# A nanobody against a charged face of a bacterial transferase

How do you grip a surface where positive and negative charges sit side by side? That was the problem posed by this site on a transferase from Pseudomonadota. Its strands and loops mixed arginines with acidic residues, so a side chain approaching one charge could easily meet the other.

The target sequence: MKASLRRRLWQPVKMLVSRLWGTRMVGGFVRGDGTWLPHTRLSNTTVVFARERLDVGDHVFIGHFSVLDATYGLRIGEGCQIGFFTGIFTHSSHAAIRLYGREYVRVPEKKAYFTAPVDIGDYCFVGAHATLLPGTRLGRGSIVSAYSLVSGEHPDFAILAGQPAKVVGDTRRMDERLLREHPELMPFYEAWAGGLPGALMAADAAAETVAPPMPSPTAPTSTARSGPSSASPTTPSSSP

The starting nanobody: EVQLVESGGGLVQAGGSLRLSCVASGIKKLSDFMAWYRQPPGNERDWVATINRRWTIYADSVKGRFTVSRDNAKNTLYLQMNSLEPEDTATYYCWDFARRIWGQGTLVTVSS

Backbone model:
Amino acid sequence: MKASLRRRLWQPVKMLVSRLWGTRMVGGFVRGDGTWLPHTRLSNTTVVFARERLDVGDHVFIGHFSVLDATYGLRIGEGCQIGFFTGIFTHSSHAAIRLYGREYVRVPEKKAYFTAPVDIGDYCFVGAHATLLPGTRLGRGSIVSAYSLVSGEHPDFAILAGQPAKVVGDTRRMDERLLREHPELMPFYEAWAGGLPGALMAADAAAETVAPPMPSPTAPTSTARSGPSSASPTTPSSSP
Amino acid sequence: EVQLVESGGGLVQAGGSLRLSCVASGIKKLSDFMAWYRQPPGNERDWVATINRRWTIYADSVKGRFTVSRDNAKNTLYLQMNSLEPEDTATYYCWDFARRIWGQGTLVTVSS
């Protein structure tokens, strides 16, 4: 048997064996309260502080090389995807280390020690290298663009970008256009989102009957640009 | 429709105590993950305490003075507030993490 054919025949076996010994995201996750989440996946390269205080929903993906600080409570809603190299923090000692100096490690209850829970709504996407500071609250269906620094409270369906992050768009505009192209997905979207606003639905119906070229809306997750597809149609359009 | 209704607020002198209630209607059981927040006059909403089946966590400003508890038979979340200070003056809200709903709020005023 030729050496290349032998290697080709053995490659599936090598791949299977390597999965048994390597780093992996095993399906399933046991939440801190003991609940089994069969569809939630956590990378073994991600560090979770105070795991018992992490309230994560099912169907969640938490990517590689991230830090999840649940010390003061962290909720991650159903269906979220947390990108690689993210940081989510519920406390900060940045002032206390200066005020206490060498006494910092000896004082159990510290003044100027900032703590607050983080709350991430259902079906959010947190882009790679994003950082969520203590007290951050993301509304459901939101996107945090890559490299964003997020603090404070933000509405449902927000697209957040920047350092500090600001709301730069609404995920429902892109989702409306995609659902017109793929109407069979509407029941799945409505199951968690509750439907699109009536004004958007009315505009969609009118656009479908006319079918003009579609302007490019807000970029999808992370830093994607509205490239050539934003080339200025002057009328509403539903073309992806 | 699911609603959260807070009650038990009022005027109290510094050093006094109040017990707030948050009653859930339109559902059979409170969510496991619930919280109390407060909004001082003219300020942003501050986190006070969180309760889950296995643990409770308090903000440092209220630790040792406030206690969160729940009665699942009555669909009620409680906040026992002891040793009240004027800085505790705020409208107090309960929050349901899973359903993402706020209560209407109950005003607590602590006089010096």
């Amino acid at each position: 048997m030729k050496a290349s054919l032998r290697r080709r025949l053995w490659q599936p076996v090598k791949m299977l064996v390597s999965r048994l010994w390597g780093t992996r995201m095993v399906g399933g996750f046991v939440r801190g309260d003991g609940t089994w989440l069969p569809h939630t996946r956590l990378s073994n390269t991600t560090v979770v502080f105070a795991r018992e205080r992490l309230d994560v929903g099912d169907h969640v993906f938490i990517g590689h090389f991230s830090v999840l600080d649940a010390t003061y409570g962290l909720r991650i809603g159903e269906g979220c995807q947390i990108g690689f190299f993210t940081g989510i923090f519920t406390h900060s000692s940045h002032a206390a280390i200066r005020l206490y100096g060498r006494e910092y490690v000896r004082v159990p209850e510290k003044k100027a020690y900032f703590t607050a829970p983080v709350d991430i709504g259902d079906y959010c996407f947190v882009g790679a290298h994003a950082t969520l500071l203590p007290g951050t609250r993301l509304g459901r269906g939101s996107i945090v663009s890559a490299y964003s620094l997020v603090s404070g409270e933000h509405p449902d369906f927000a697209i957040l970008a920047g350092q500090p992050a600001k709301v730069v768009g609404d995920t429902r505009r892109m989702d409306e256009r995609l659902l017109r192209e793929h109407p069979e997905l509407m029941p799945f979207y409505e199951a968690w989102a509750g439907g699109l606003p009536g004004a958007l639905m009315a505009a969609d119906a009118a656009a479908e009957t006319v079918a003009p070229p579609m302007p490019s809306p807000t970029a999808p997750t992370s830093t994607a640009r509205s490239g050539p597809s934003s080339a200025s149609p002057t009328t509403p359009s539903s073309s992806p | 429709e699911v609603q959260l209704v807070e009650s038990g607020g009022g005027l109290v002198q510094a050093g006094g105590s109040l017990r707030l209630s948050c009653v859930a209607s339109g559902i059979k059981k409170l969510s496991d993950f619930m919280a109390w927040y407060r909004q001082p006059p003219g300020n942003e909403r501050d986190w006070v305490a969180t309760i889950n089946r296995r643990w409770t966590i308090y903000a440092d400003s209220v630790k040792g003075r406030f206690t969160v508890s729940r009665d699942n038979a009555k669909n009620t979340l409680y906040l026992q507030m002891n040793s009240l200070e004027p800085e505790d003056t705020a409208t107090y809200y309960c929050w349901d993490f899973a359903r993402r709903i706020w209560g209407q709020g109950t005003l607590v005023t602590v006089s010096s």

Nothing here was measured: all structures and effects on binding were computational predictions. Residues are numbered sequentially along each chain, without an antibody numbering scheme.

At the outset, the nanobody's CDR1 and CDR2 loops faced the target's Asp33, Arg53 and Asp55, while CDR3 met Arg75 and Asp119. Each variant was built on the best design so far, which we will call the baseline, and compared with it.

## CDR1 beside the target's Asp55

We began with F33M in CDR1, which was predicted to strengthen binding and became the baseline. The binder's Phe33 had rested against the target's Asp55 and Arg75, whereas methionine only grazed Asp55 and Gly73. Elsewhere, the binder's Glu44 reached target Thr218, and its Arg53 no longer sat near the like charge of target Arg31, though a hydrogen bond from its Arg54 was lost. A flexible side chain may have eased the fit, but its own contacts did not explain the gain.

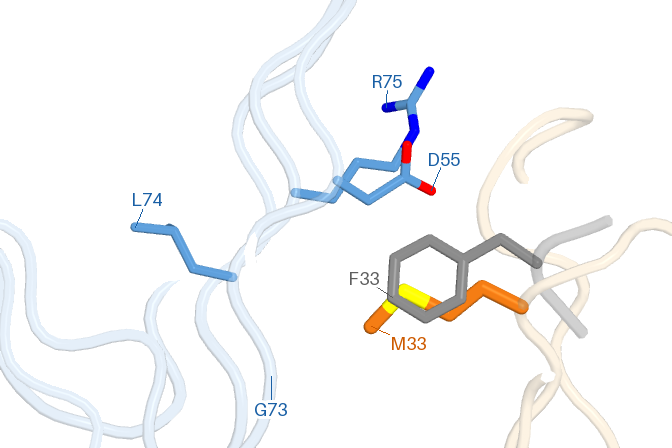
F33M near target Asp55, Gly73 and Arg75, with the old side chain gray, the new one orange and target residues blue. Dashes in these pictures mark polar contacts in a single prediction; the text follows the consensus of the predictions, so the two can differ.

## CDR2 and CDR3 across the site

Next came I57P in CDR2 with R100Q in CDR3; relative to the baseline, predicted binding deteriorated sharply. No reliable pose emerged. The binder's Ile57 had lain against target Arg53 and Tyr72, while its Arg100, despite being close to target Arg75, had formed a salt bridge with Asp119 and a hydrogen bond to the Leu138 backbone. This pair alone could not tell us which edit was responsible.

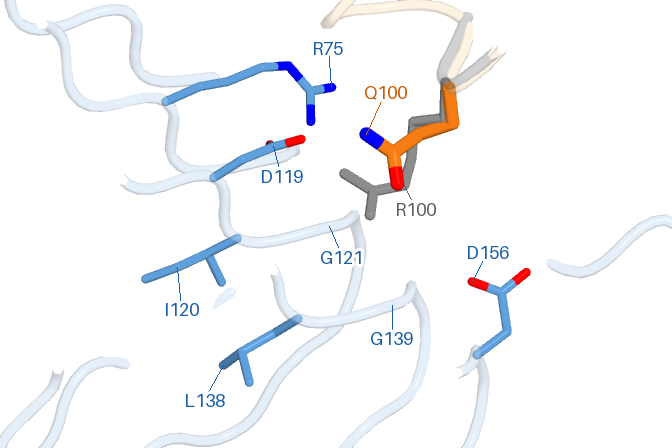
R100Q near target Arg75, Asp119 and Leu138, with the variant laid onto the earlier design's pose.

A binder with R54M and I57H, both in CDR2, was predicted to be comparable to the baseline, which stayed. Met54 gave up arginine's hydrogen bond to the target's Gly32 backbone but spread over Arg31, Gly32, Asp33 and Asp55. His57 left target Arg53, lay along Tyr72, Ala116 and Pro117, and hydrogen-bonded to Thr115. The nanobody sat differently, so these contacts represented an alternative arrangement with no evident advantage.

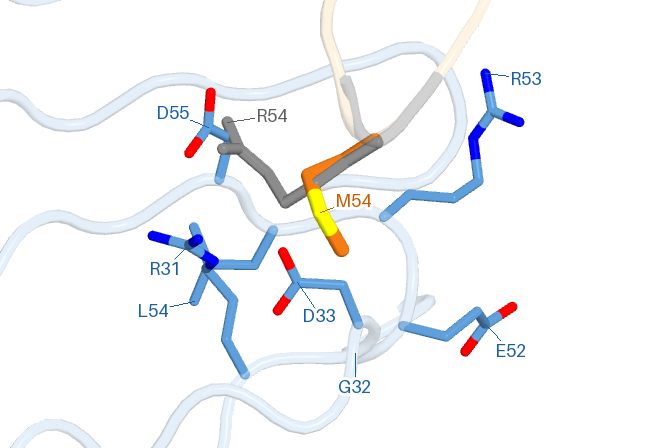
R54M near target Arg31, Gly32, Asp33 and Asp55, with the old binder laid onto the new pose.

Pairing R54H with the CDR3 edit W95R made predicted binding much weaker, and was not kept. The binder's Arg54 had contacted target Gly32 and Asp33, and its Trp95 had leaned on target Arg137. Putting an arginine beside another arginine could have caused repulsion, but without a trustworthy pose or separate edits, that remained a guess.

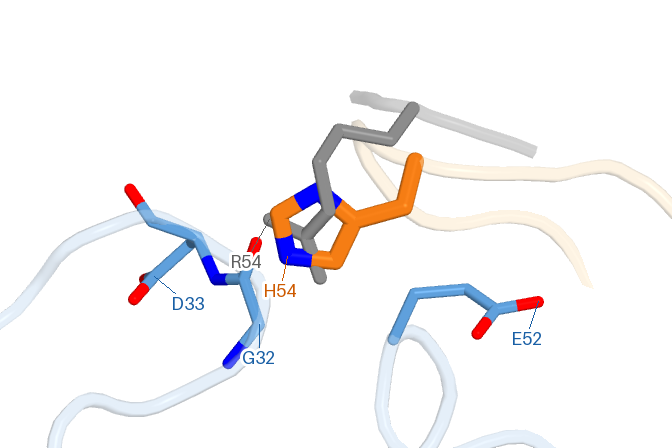
R54H near target Gly32, Asp33 and Glu52, with the variant laid onto the earlier design's pose.

For Y58I in CDR2 together with R100A, predicted binding fell far below the baseline. Again, the complex could not be placed with confidence. The binder's Tyr58 had only brushed target Tyr72, whereas its Arg100 had bonded to Asp119 and the Leu138 backbone. Alanine's side chain can make neither bond, which suggested a cause without clearing Y58I.

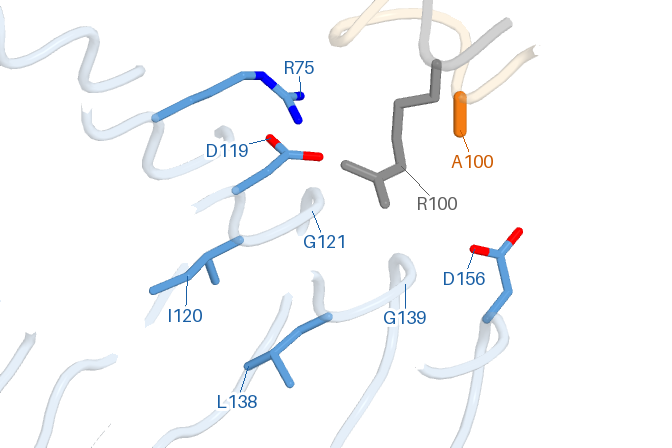
R100A near target Arg75, Asp119 and Leu138.

## The charges around the target's Asp55 and Arg75

The variant carrying D32R in CDR1 and A98G in CDR3 was a stronger predicted binder and became the baseline. The binder's Asp32 had had no stable partner. Arginine formed a salt bridge with target Asp55 and lay against Arg31, despite their shared charge. Position 98 hardly touched target Arg75, before or after. The pose shifted, bringing the binder's Asn52 into a hydrogen bond with Asp55 and costing several framework contacts. The salt bridge was an appealing explanation, although the edits came together.

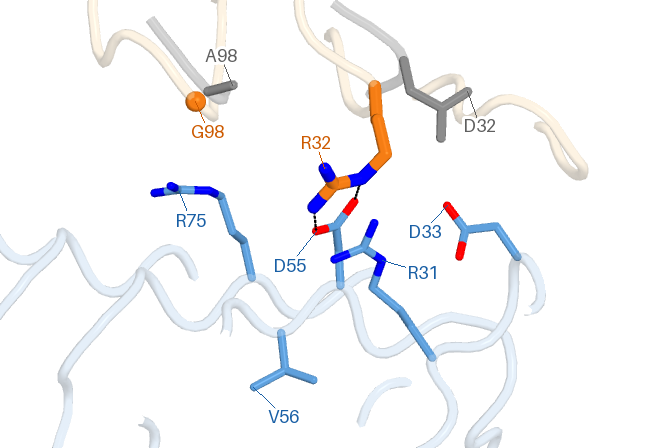
D32R and A98G near target Arg31, Asp55 and Arg75.

Combining R32D with I57W was predicted to weaken binding greatly, so the baseline stood. There was no dependable pose to inspect. Aspartate removed the positive partner of target Asp55, and tryptophan added bulk where isoleucine had met target Arg53 and Tyr72. Either could have hurt.

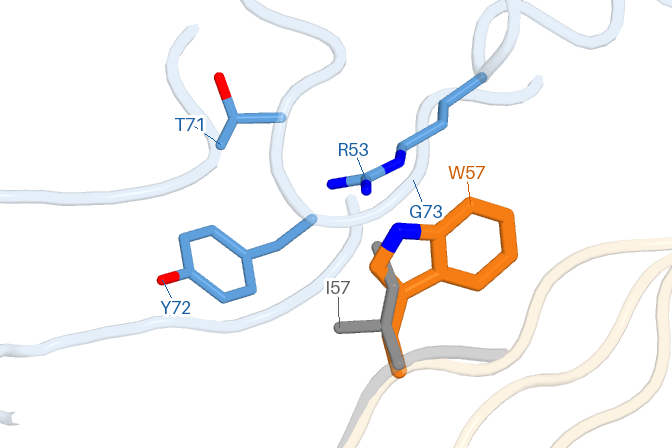
I57W near target Arg53 and Tyr72, with the variant laid onto the earlier design's pose.

We then saw R100Q on its own; predicted binding improved, and the edit was carried forward. Glutamine replaced the salt bridge to target Asp119 with a hydrogen bond, kept the bond to the Leu138 backbone and added one to the Arg140 backbone. It also removed a positive charge from beside target Arg75. A neutral amide apparently suited this mixed neighborhood. That cast suspicion on proline in the earlier I57P and R100Q pair, although the baseline had since changed.

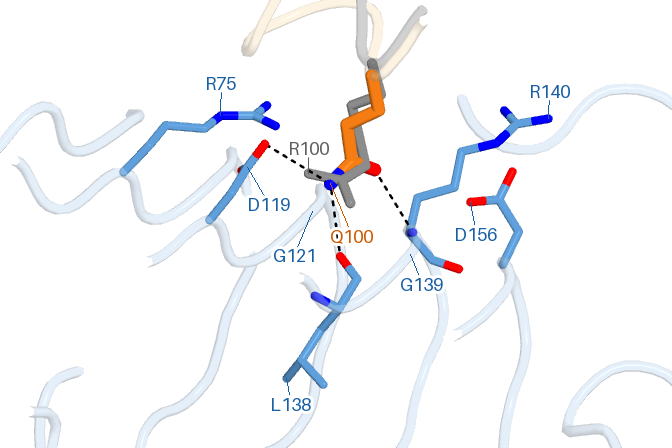
R100Q near target Arg75, Asp119, Leu138 and Arg140.

## The patch around the target's Arg31, Arg53 and Tyr72

With I57V, the binder was predicted to match the baseline, and isoleucine stayed. Valine still rested on target Arg53 and Tyr72, and the binder's nearby Trp55 picked up target Gly73. Isoleucine's extra carbon seemed to contribute little.

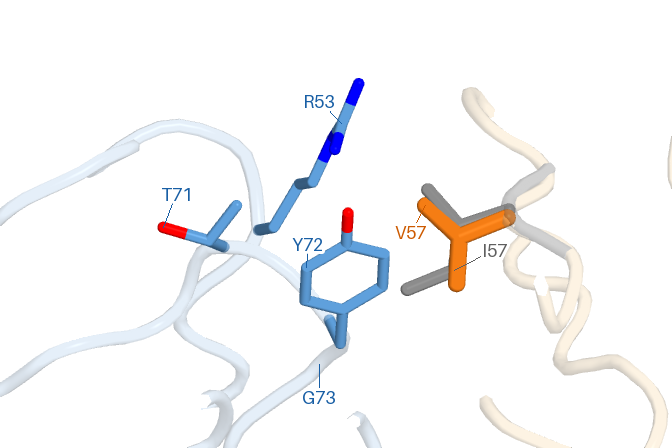
I57V near target Arg53 and Tyr72.

R32T, by the prediction, made binding weaker and was set aside. Short, neutral threonine scarcely reached target Asp55, losing both the salt bridge and the packing against Arg31. This single edit supported the idea that arginine's reach and charge were useful here.

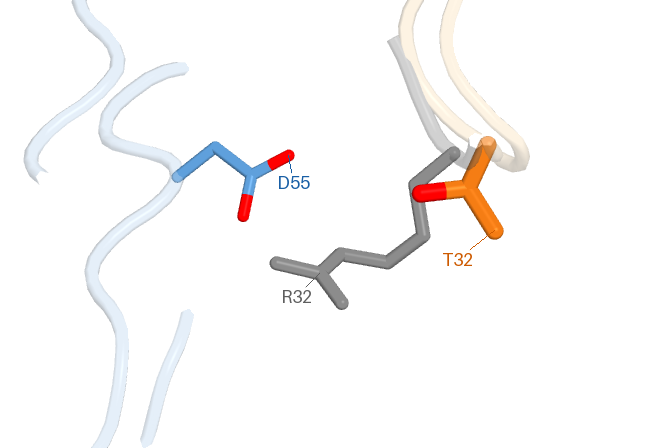
R32T near target Asp55, with the old binder laid onto the new pose.

For the CDR2 pair R53T and R54W, predicted binding improved, giving a new baseline. The binder's position 53 had no persistent target contact either way. Its Arg54 had engaged target Asp33, while tryptophan covered Arg31, Gly32, Asp33 and Asp55 and hydrogen-bonded to the Glu52 backbone, a bond that the binder's Trp55 gave up. A broad ring with a hydrogen-bond donor plausibly suited this patch, though shedding the charge at binder position 53 may also have helped.

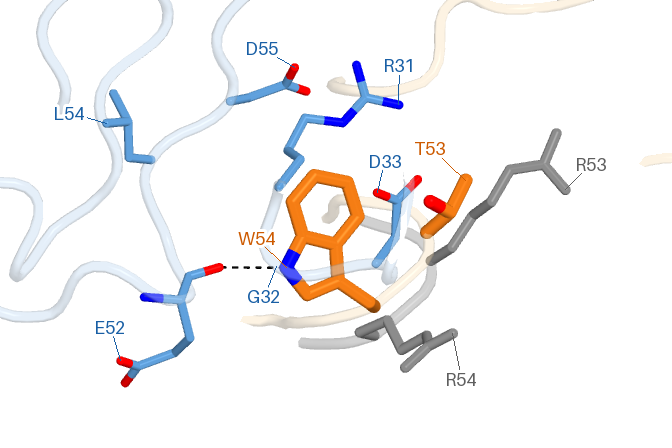
R54W and R53T near target Arg31, Gly32, Asp33, Glu52 and Asp55.

## CDR3 over the target's Arg75 and Pro117

A binder with F97Q in CDR3 was predicted to be far weaker than the baseline, and was dropped. Phenylalanine had covered target Arg75, Pro117 and Asp119, with its backbone hydrogen-bonded to Arg75. Glutamine held only Asp119, albeit with a hydrogen bond. The pose shifted, and the binder's Arg32, Met33 and Trp95 lost contacts too. The ring may have been seating the whole nanobody.

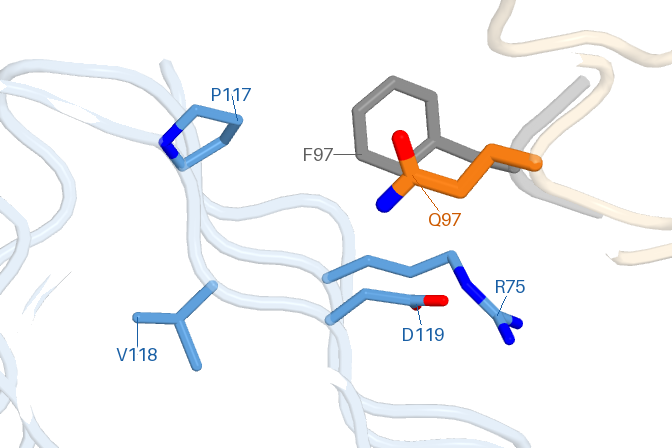
F97Q near target Arg75, Pro117 and Asp119.

## CDR2 and CDR3 along the strands and loops

I57G with Y58N was predicted to make little difference, and the baseline remained. Glycine lost target Tyr72 and barely reached Arg53, while position 58 stayed marginal against Tyr72. The backbone of the binder's Thr56 gained a hydrogen bond to target Arg53, perhaps compensating for the lost packing.

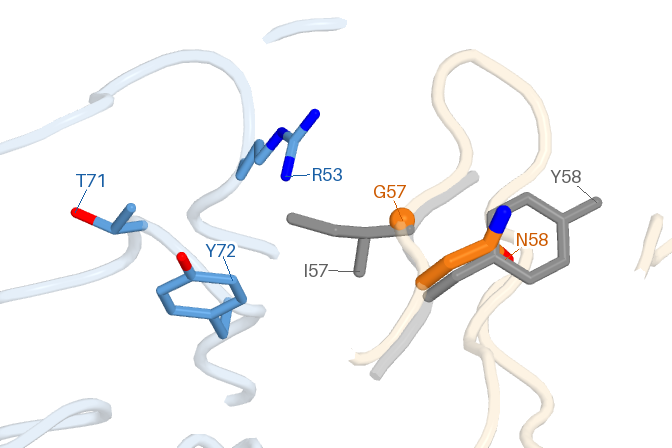
I57G and Y58N near target Arg53 and Tyr72.

With I57L and Q100K, predicted binding deteriorated, so neither was kept. Leucine preserved the packing on target Arg53 and Tyr72. Lysine formed a salt bridge with Asp119 and kept the Leu138 backbone bond, but lost glutamine's bond to Arg140 and returned a positive charge to the vicinity of Arg75. The resemblance to arginine at this position made lysine the likelier cause, though it was not tested alone.

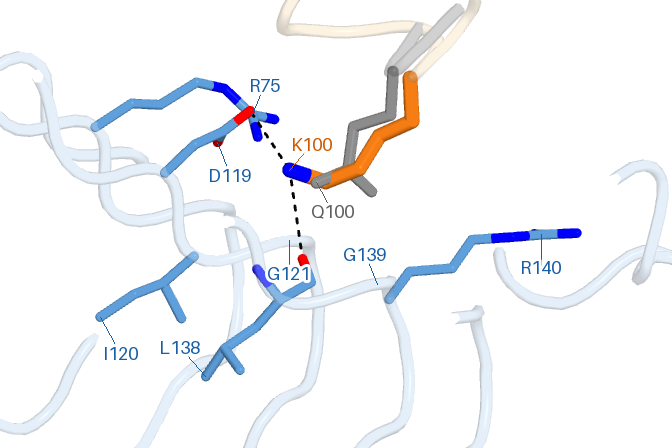
Q100K near target Arg75, Asp119, Leu138 and Arg140.

The binder with W55V in CDR2 came out weaker in the prediction, and tryptophan stayed. The ring had lain on target Arg53 and Gly73, whereas valine only skimmed Glu52 and Arg53. The binder's Asn52 also lost its hydrogen bond to target Asp55, suggesting that the large side chain helped position its loop.

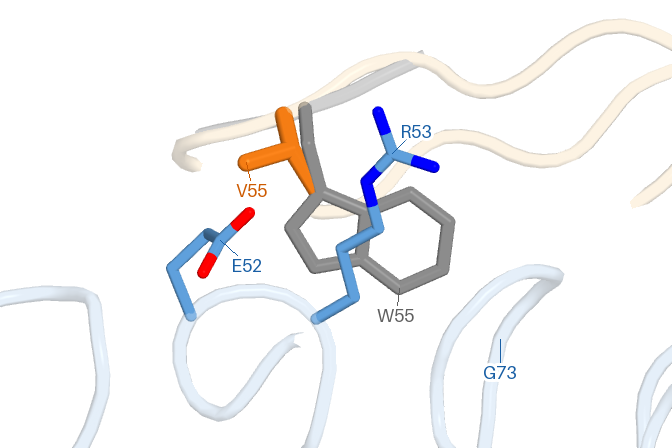
W55V near target Glu52, Arg53 and Gly73.

F97V together with G98D was expected to weaken binding, leaving the baseline in place. Valine still touched target Arg75 and Asp119, but lost Pro117 and the backbone hydrogen bond to Arg75. Where glycine had made little contact, aspartate formed a salt bridge with Arg75. That bridge evidently did not rescue the pair, consistent with a need for the ring at binder position 97.

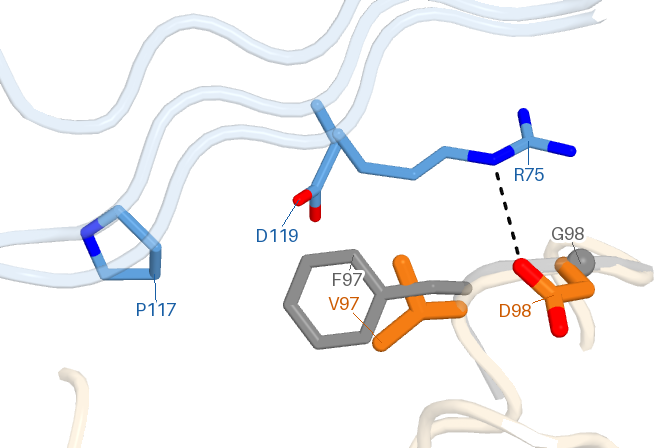
F97V and G98D near target Arg75, Pro117 and Asp119.

For W55V combined with Y58N, predicted binding declined, and the baseline was retained. Valine again lost tryptophan's packing on target Arg53 and Gly73, and the binder's Asn52 again let go of Asp55. Asn58 lost tyrosine's faint contact with target Tyr72, while the binder's Lys63 reached Glu109. W55V alone had behaved similarly, so it probably accounted for the decline.

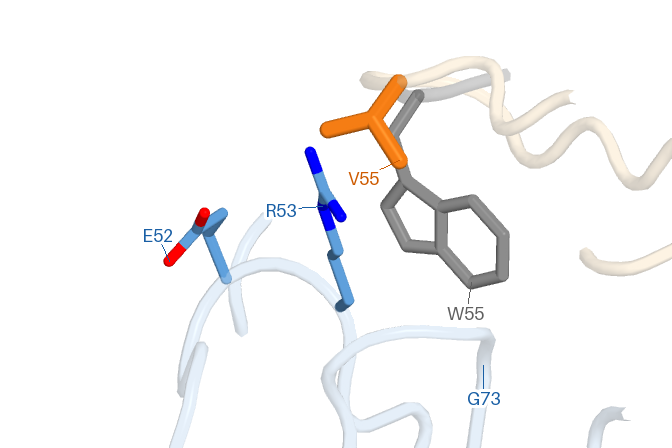
W55V near target Glu52, Arg53 and Gly73.

## The whole interface

The best design carried D32R, F33M, R53T, R54W, A98G and R100Q. It was predicted to bind far more strongly than the starting nanobody, with a confidently modelled interface.

Its sequence: EVQLVESGGGLVQAGGSLRLSCVASGIKKLSRMMAWYRQPPGNERDWVATINTWWTIYADSVKGRFTVSRDNAKNTLYLQMNSLEPEDTATYYCWDFGRQIWGQGTLVTVSS

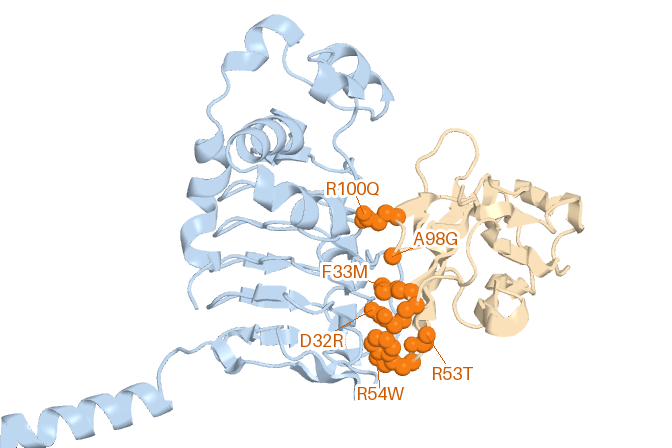
The final complex, with the target pale blue, the binder pale orange and side chains that differ from the start as orange spheres.

So what did this target want? The predictions favored broad side chains laid across its charged surface. The clearest cases were the binder's Phe97, over target Arg75 and Pro117, and its Trp55, over target Arg53 and Gly73. Trp54 covered the target's Arg31 to Asp33 stretch, though it arrived with another edit, and flexible methionine was preferred to phenylalanine at binder position 33. The binder's Trp47, Trp95 and Trp102 supplied further packing, but their individual importance was not established.

Charge had to suit its surroundings. The predictions favored a long, positive side chain at binder position 32, paired with target Asp55. At binder position 100 they favored neutral glutamine, which could bond to target Asp119 and the nearby backbone without bringing a like charge toward Arg75.

Binder position 57 tolerated several side chains, although pairs containing proline or tryptophan there fared badly. Above all, the predictions argued against shrinking the binder's rings at 55 and 97, replacing its Arg32 with a short side chain, or assuming that an extra salt bridge would pay for lost packing.